Side-chain swaps in a minibinder against Maricaulis maris 3-dehydroquinate dehydratase

The target was 3-dehydroquinate dehydratase from Maricaulis maris.

Target sequence: MTQPIHILNGPNLNLLGTREPDVYGTLSLKEIEQACARHARDLGYEILFRQSNHEGELIDWLHDANVNACAVVFNPAAFTHTSVALHDAVRAIEPPVIEVHLSQTAAREAFRHHSYIALAARGSITGLGLQSYLLGINAAITSLGN

Starting binder sequence: SLKVFQMRFEGIIAQGVYDPKTGNMSMKFIDKGRVVAELKLNVKSEEARKKAKEKLKNDKKVDEKERKTMVNMFDAIASVFLQ

All structures and binding outcomes described here were computed, and none was measured experimentally.

The first variant, p.Arg8Thr/p.Ser26Val/p.Glu54Ala, was predicted to weaken binding relative to the starting design, which remained the current lead. Binder position 8, in the first strand, kept its main-chain hydrogen bond to target Ser124, and positions 26 and 54 made no stable target contact before or after. Binder Phe9, Ile77 and Phe81 lost packing against target Ile98, Leu135 and Gln131, respectively, which may explain the decline.

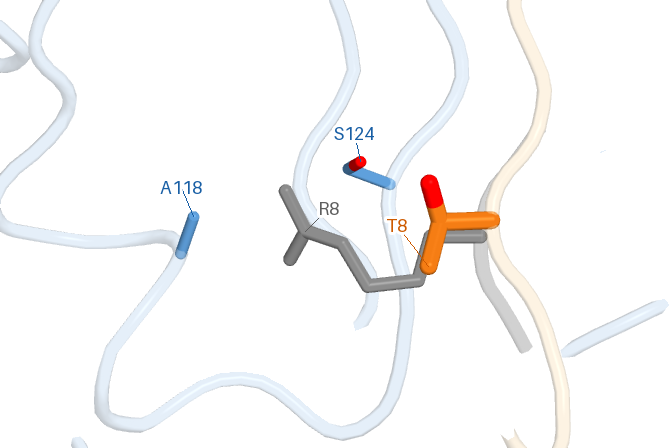
The p.Arg8Thr swap near target Ala118 and Ser124, with the old side chain in gray, the new one in orange and target residues in blue. Throughout, dashed lines are the polar contacts of just the one model drawn; the text goes by what most predictions agree on, which may be fewer bonds.

With p.Met7Trp/p.Arg8Ile, predicted binding was greatly reduced. Binder Met7 had rested against the hydrophobic target residues Ile125 and Leu135, beside the backbone pairing at position 8. The variant could not be placed reliably on the target, so there were no new contacts to explain the loss.

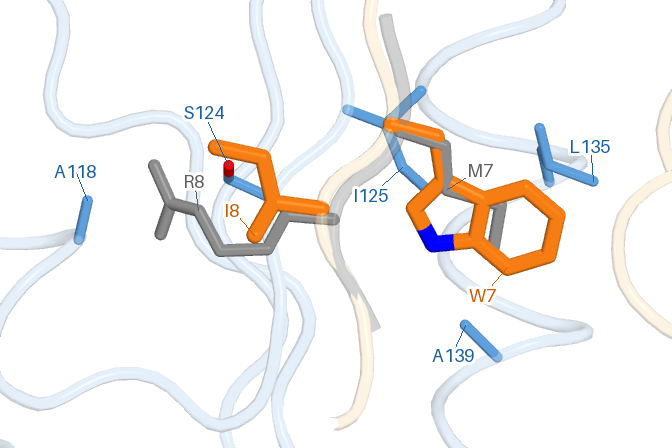
The p.Met7Trp/p.Arg8Ile swaps with target Ala118, Ser124, Ile125, Leu135 and Ala139.

The combination p.Phe5Trp/p.Phe9Tyr/p.Val35Glu left predicted binding essentially unchanged and was not kept. Binder Trp5 covered target Gly127 as well as Leu128. Tyr9, with its added hydroxyl, stayed on target Ala139 but exchanged packing against Ile98 and Thr142 for hydrogen bonds to Ser143 and Asn146, possibly an even trade. Binder position 35 lay outside the interface.

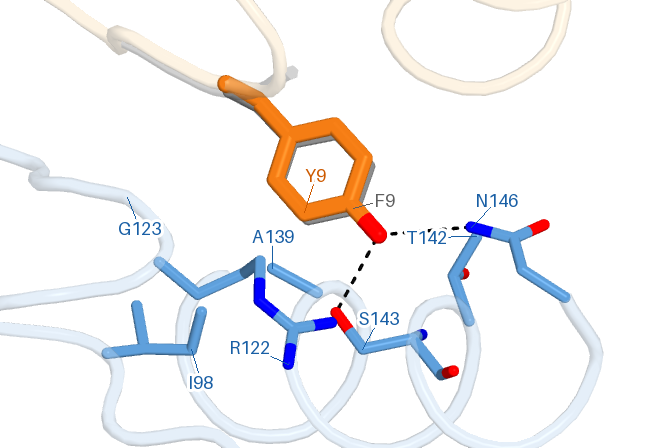
The p.Phe9Tyr swap with target Ile98, Arg122, Gly123, Ala139, Thr142, Ser143 and Asn146.

Variant p.Lys3Glu/p.Met7Val/p.Ala76Met was predicted to be harmless, without displacing the current lead. Binder Glu3 lost the lysine's hydrogen bond to target Gln131 and only grazed Leu128, while the shorter Val7 no longer reached target Leu135. In the binder's second helix, Met76 extended beyond target Asn138 to Ala139 and Thr142. Gains on the helix may have offset losses on the strand.

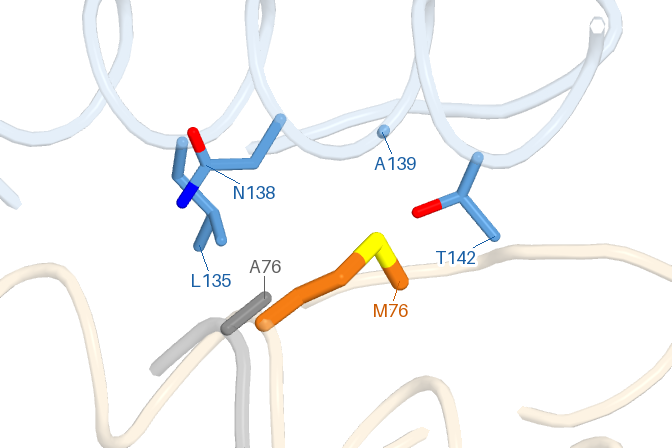
The p.Ala76Met swap with target Leu135, Asn138, Ala139 and Thr142.

The pair p.Arg8Asn/p.Val80Thr was predicted to diminish binding. Binder Asn8 preserved the backbone pairing with target Ser124, but the binder shifted. Whereas Val80 had lain against target Gln131, Leu134 and Leu135, Thr80 met Leu128 and Gln131 and lost the backbone hydrogen bond to the latter. Threonine replaces one of valine's methyl groups with a hydroxyl, plausibly a poorer match for a leucine-lined surface.

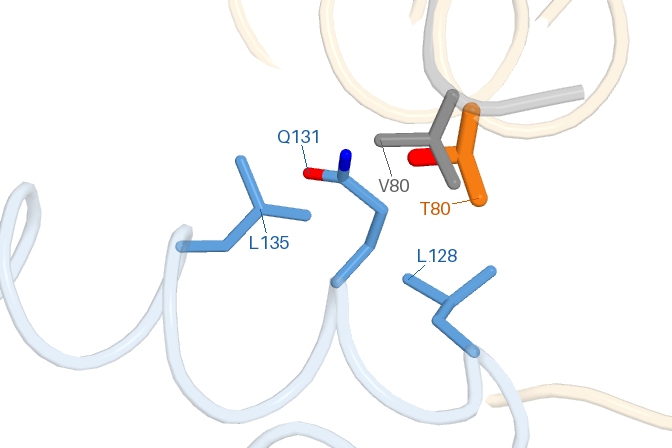
The p.Val80Thr swap with target Leu128, Gln131 and Leu135, the old binder superimposed on the new pose.

Predicted binding was about the same after p.Gln6Glu/p.Phe9Tyr/p.Met27Leu, and the starting design was retained. Binder Glu6 maintained the bond to target Thr126, which involved only main-chain atoms, and position 27 stayed off the interface. Tyr9 again formed hydrogen bonds with target Ser143 and Asn146, this time keeping its contact with Thr142. The added polar contacts brought no evident net benefit, perhaps because water could satisfy those groups equally well.

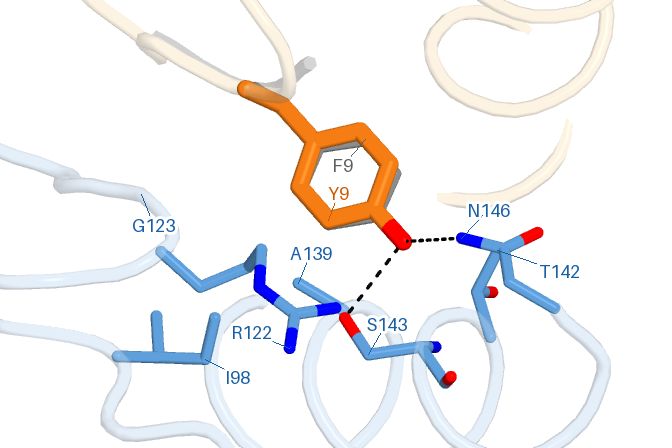
The p.Phe9Tyr swap among target Ile98, Arg122, Gly123, Ala139, Thr142, Ser143 and Asn146.

The swaps p.Phe5Leu/p.Gln6Leu/p.Ser79Asn were predicted to be very harmful. In the current lead, Phe5 lay against target Leu128, Gln6 paired with target Thr126, and Ser79 brushed target Asn138. No dependable bound arrangement emerged for the variant. Loss of the aromatic ring at position 5 was one possible cause, though it was not tested alone.

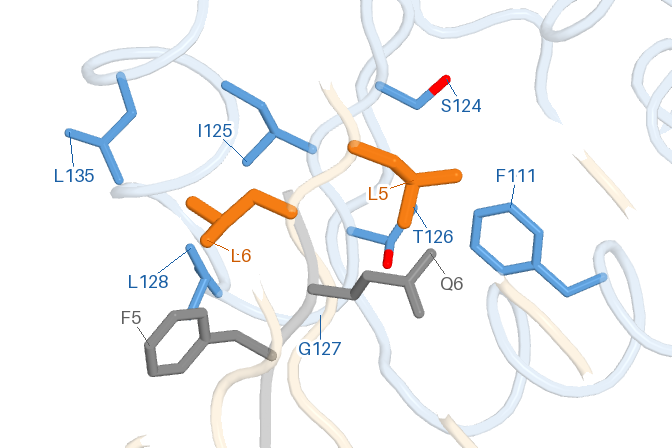
The p.Phe5Leu/p.Gln6Leu swaps with target Phe111, Ser124, Ile125, Thr126, Gly127, Leu128 and Leu135.

With p.Met7Thr/p.Phe81Leu, predicted binding was greatly improved, and this variant became the current lead. Binder Thr7 kept the contact with target Ile125 but not Leu135, and Leu81 only skimmed target Leu128 and Gln131, where the phenylalanine had packed. Binder Phe5 gained target Gly127, while Phe9 lost target Ile98. These mostly thinner contacts did not explain the gain, although a smaller residue at position 81 might have let the helix sit more comfortably.

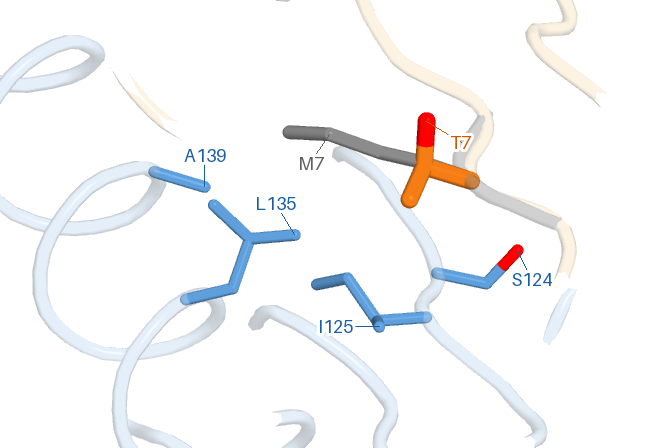
The p.Met7Thr swap with target Ser124, Ile125, Leu135 and Ala139.

On this new background, p.Gln6Met/p.Thr7Ile/p.Phe9Gly was predicted to weaken binding. Binder Met6 and Ile7 preserved the contacts with target Thr126 and Ile125, but Gly9 had no side chain to cover target Ala139 and Thr142. Binder Lys3 also lost its hydrogen bonds to target Leu128 and Gln131, and Arg8 its bond to target Ala118, suggesting a looser hold at both ends of the strand.

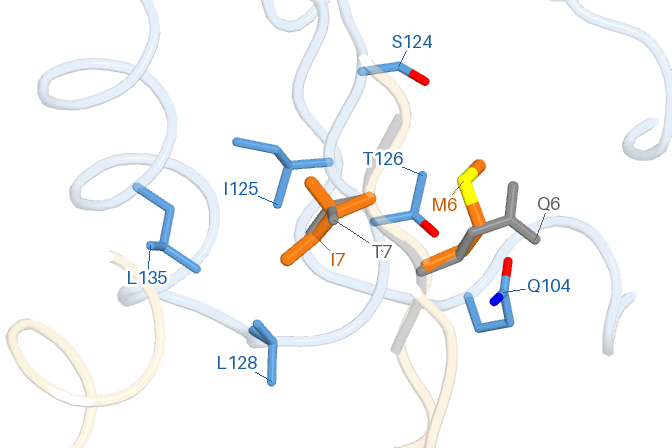
The p.Gln6Met/p.Thr7Ile swaps with target Gln104, Ser124, Ile125, Thr126, Leu128 and Leu135.

Variant p.Lys3His/p.Phe5Thr/p.Val80Phe sharply reduced predicted binding. Binder Lys3 and Phe5 had both lain against target Leu128, and Val80 had fitted against target Gln131, Leu134 and Leu135. Removing a ring from the strand while adding one to the helix may have disrupted this region, but the modelled placement was too uncertain to tell.

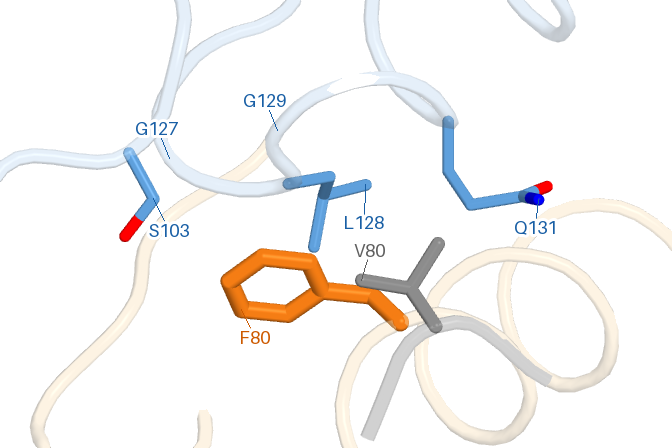
The p.Val80Phe swap with target Ser103, Gly127, Leu128, Gly129 and Gln131, the old binder superimposed on the new pose.

The pair p.Phe5Leu/p.Thr7Trp was predicted to diminish binding severely. Binder Trp7 spread from target Ile125 to Leu135 and Ala139, but Leu5 lacked the phenylalanine's contact with target Gly127, and Lys3 lost its hold on target Leu128 and Gln131. More packing at position 7 thus did not ensure a better prediction. Each swap had appeared in an earlier, strongly unfavorable variant, so either could have been responsible.

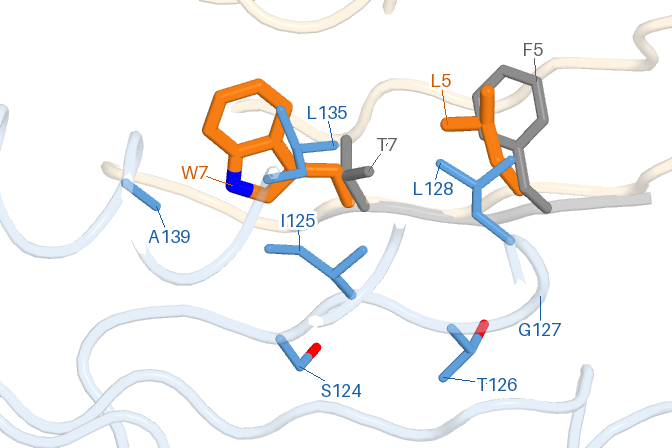
The p.Phe5Leu/p.Thr7Trp swaps with target Ser124, Ile125, Thr126, Gly127, Leu128, Leu135 and Ala139.

After p.Lys3Glu/p.Phe9Leu, predicted binding was much reduced. The first swap reversed the charge of a residue that had hydrogen-bonded to target Gln131 and the Leu128 backbone, and the second removed the ring lying on target Ala139 and Thr142. No trustworthy complex was obtained. Because Glu3 had been tolerated in another combination, the loss may have come from weakening both ends of the strand together.

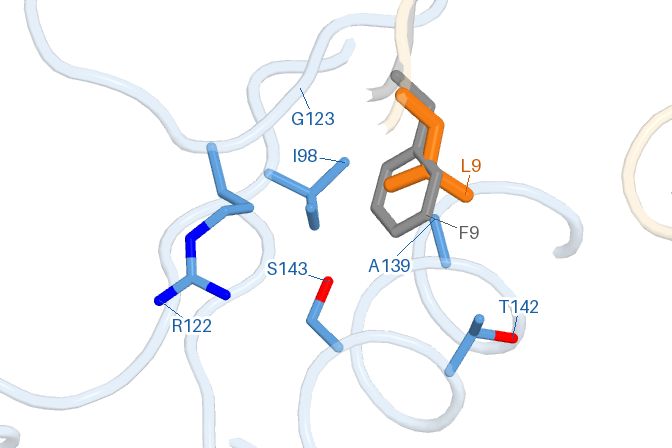
The p.Phe9Leu swap with target Ile98, Arg122, Gly123, Ala139, Thr142 and Ser143.

The combination p.Gln6Glu/p.Thr7Phe/p.Ser79Ala was predicted to boost binding and was carried forward as the current lead. Where binder Thr7 had reached only target Ile125, Phe7 also covered Leu135 and Ala139, and it did so without the loss of Lys3 contacts seen in the Leu5 and Trp7 variant. Glu6 kept the backbone pairing, and Ala79 made no stable contact. Better filling of this hydrophobic patch was a plausible, though not isolated, explanation.

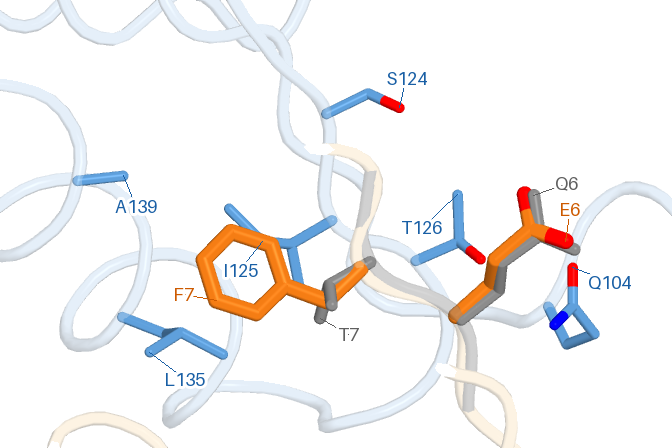
The p.Gln6Glu/p.Thr7Phe swaps with target Gln104, Ser124, Ile125, Thr126, Leu135 and Ala139.

Variant p.Glu6Gln/p.Phe7Met/p.Met27Leu left predicted binding unchanged and was not adopted. Binder Met7 touched target Ile125 and Leu135 but not Ala139, while Arg8 gained contacts with target Ala118 and Gly123, and Phe9 with target Ile98. Leu27 stayed off the interface. Since positions 6 and 7 had returned to their starting residues at no apparent cost, the earlier large gain seemed more likely to lie with Leu81 than with Thr7.

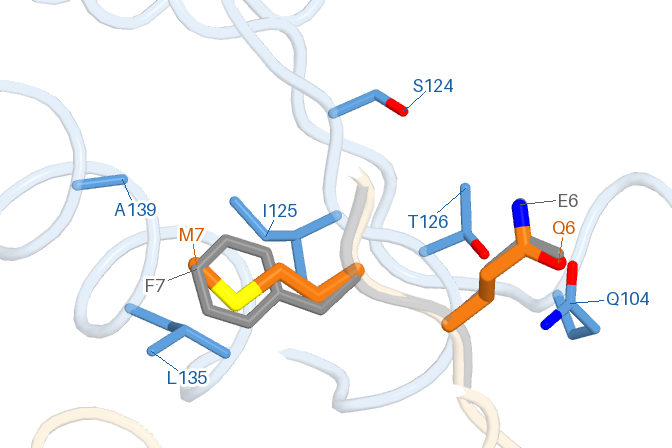
The p.Glu6Gln/p.Phe7Met swaps with target Gln104, Ser124, Ile125, Thr126, Leu135 and Ala139.

The swaps p.Val4Asn/p.Phe9Leu/p.Leu81Met were predicted to be harmless, and the current lead stood. Binder position 4 remained marginal to the interface. Leu9 made only glancing contacts in place of the ring's packing against target Ala139 and Thr142, whereas the flexible Met81 settled against target Leu128 and may have compensated. Leucine at position 9 was therefore tolerable in this setting, which retained Lys3.

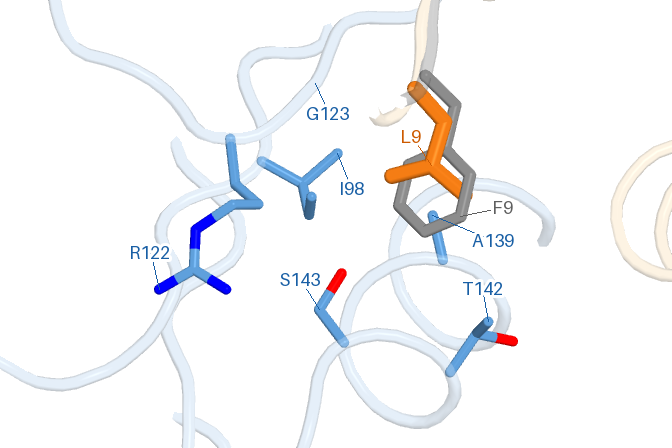
The p.Phe9Leu swap among target Ile98, Arg122, Gly123, Ala139, Thr142 and Ser143.

With p.Glu6Gln/p.Phe7Met/p.Ala76Met, predicted binding was slightly improved, making this variant the current lead. Binder Ala76 had scarcely reached the target, whereas the longer Met76 lay against target Asn138 and Ala139. Met7 held target Ile125 and Leu135, and Arg8 gained hydrogen bonds to the target backbone at Ala118 and Ala121. The same reversions had been neutral alongside p.Met27Leu, so Met76 probably supplied the small gain, perhaps by covering the Ala139 surface that Phe7 had vacated.

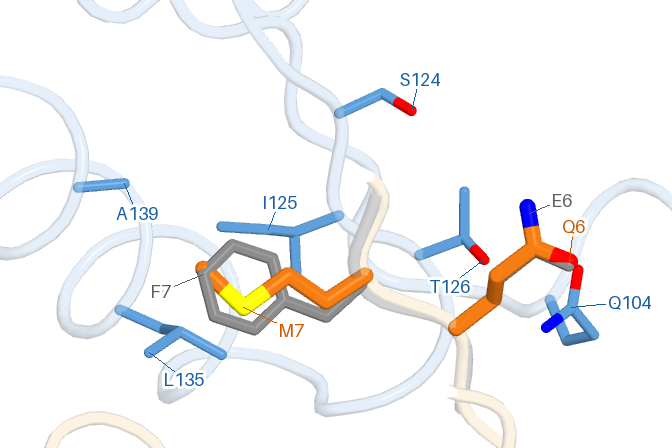
The p.Glu6Gln/p.Phe7Met swaps beside target Gln104, Ser124, Ile125, Thr126, Leu135 and Ala139.

The combination p.Val4Thr/p.Gln6His/p.Val80Thr was predicted to be harmful. Binder Thr4 gained packing against target Gln104, His6 kept the backbone pairing, and Thr80 retained the valine's contacts while adding a hydrogen bond to target Asn138. The contacts did not account for the decline. Both variants containing Thr80 fared worse, however, consistent with a cost for placing a hydroxyl near target Leu134 and Leu135.

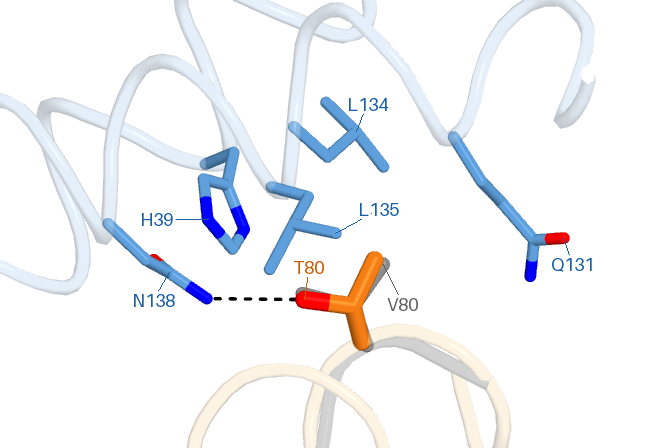
The p.Val80Thr swap with target His39, Gln131, Leu134, Leu135 and Asn138.

Predicted binding was effectively unchanged by p.Gln6Glu/p.Arg8Ser/p.Asp31Ser, which was not kept. Binder Ser8 gave up the arginine's contacts with target Ala118, Ala121 and Gly123 but added hydrogen bonding to Ser124, so a short polar side chain may have substituted for a long one. Glu6 still paired with target Thr126, and binder position 31 made no lasting contact.

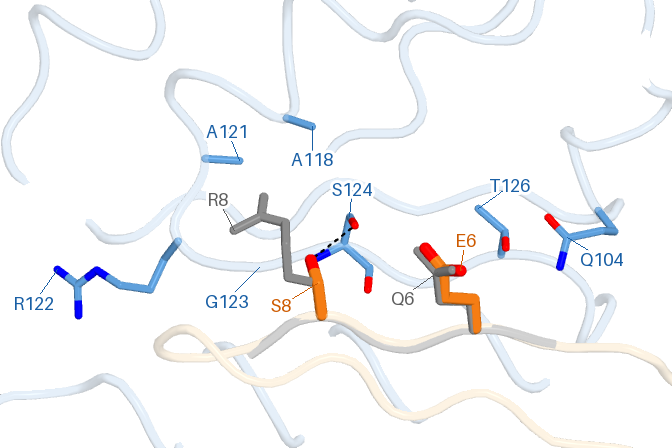
The p.Gln6Glu/p.Arg8Ser swaps with target Gln104, Ala118, Ala121, Arg122, Gly123, Ser124 and Thr126.

The best design overall was the one produced by p.Glu6Gln/p.Phe7Met/p.Ala76Met. Its net difference from the start was p.Ala76Met/p.Ser79Ala/p.Phe81Leu, all in the second helix. Its predicted binding was greatly improved over the starting design, and its interface was modelled with confidence.

Final binder sequence: SLKVFQMRFEGIIAQGVYDPKTGNMSMKFIDKGRVVAELKLNVKSEEARKKAKEKLKNDKKVDEKERKTMVNMFDMIAAVLLQ

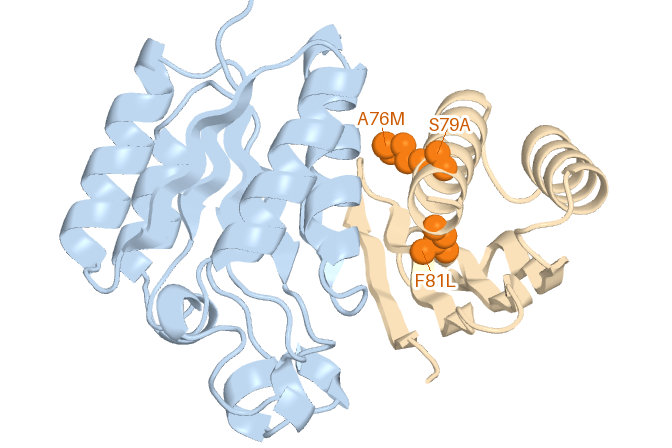
The final complex, with the target in pale blue, the binder in pale orange and side chains that differ from the start as orange spheres.

The predictions favored a binder whose first strand paired with target Thr126 and Ser124 through the backbone at positions 6 and 8, where glutamine or glutamate and arginine or serine, respectively, were accepted. Along that strand they favored Lys3 against target Leu128 and Gln131, an aromatic ring at position 5 over target Gly127 and Leu128, and methionine or phenylalanine at position 7 on target Ile125 and Leu135. Position 9 suited phenylalanine or tyrosine near target Ala139, with leucine tolerated in only one setting.

On the binder's helix, the predictions favored Met76 against target Asn138 and Ala139, the nonpolar Ile77 and Val80 around target Leu135, and leucine or methionine at position 81 beside target Leu128. Binder Gln83, never varied, hydrogen-bonded to target His39. The choices to avoid, inferred from swaps that were always made in combination, were tryptophan at position 7, a non-aromatic residue at 5, glycine at 9, threonine or phenylalanine at 80, and replacing Lys3 and Phe9 together.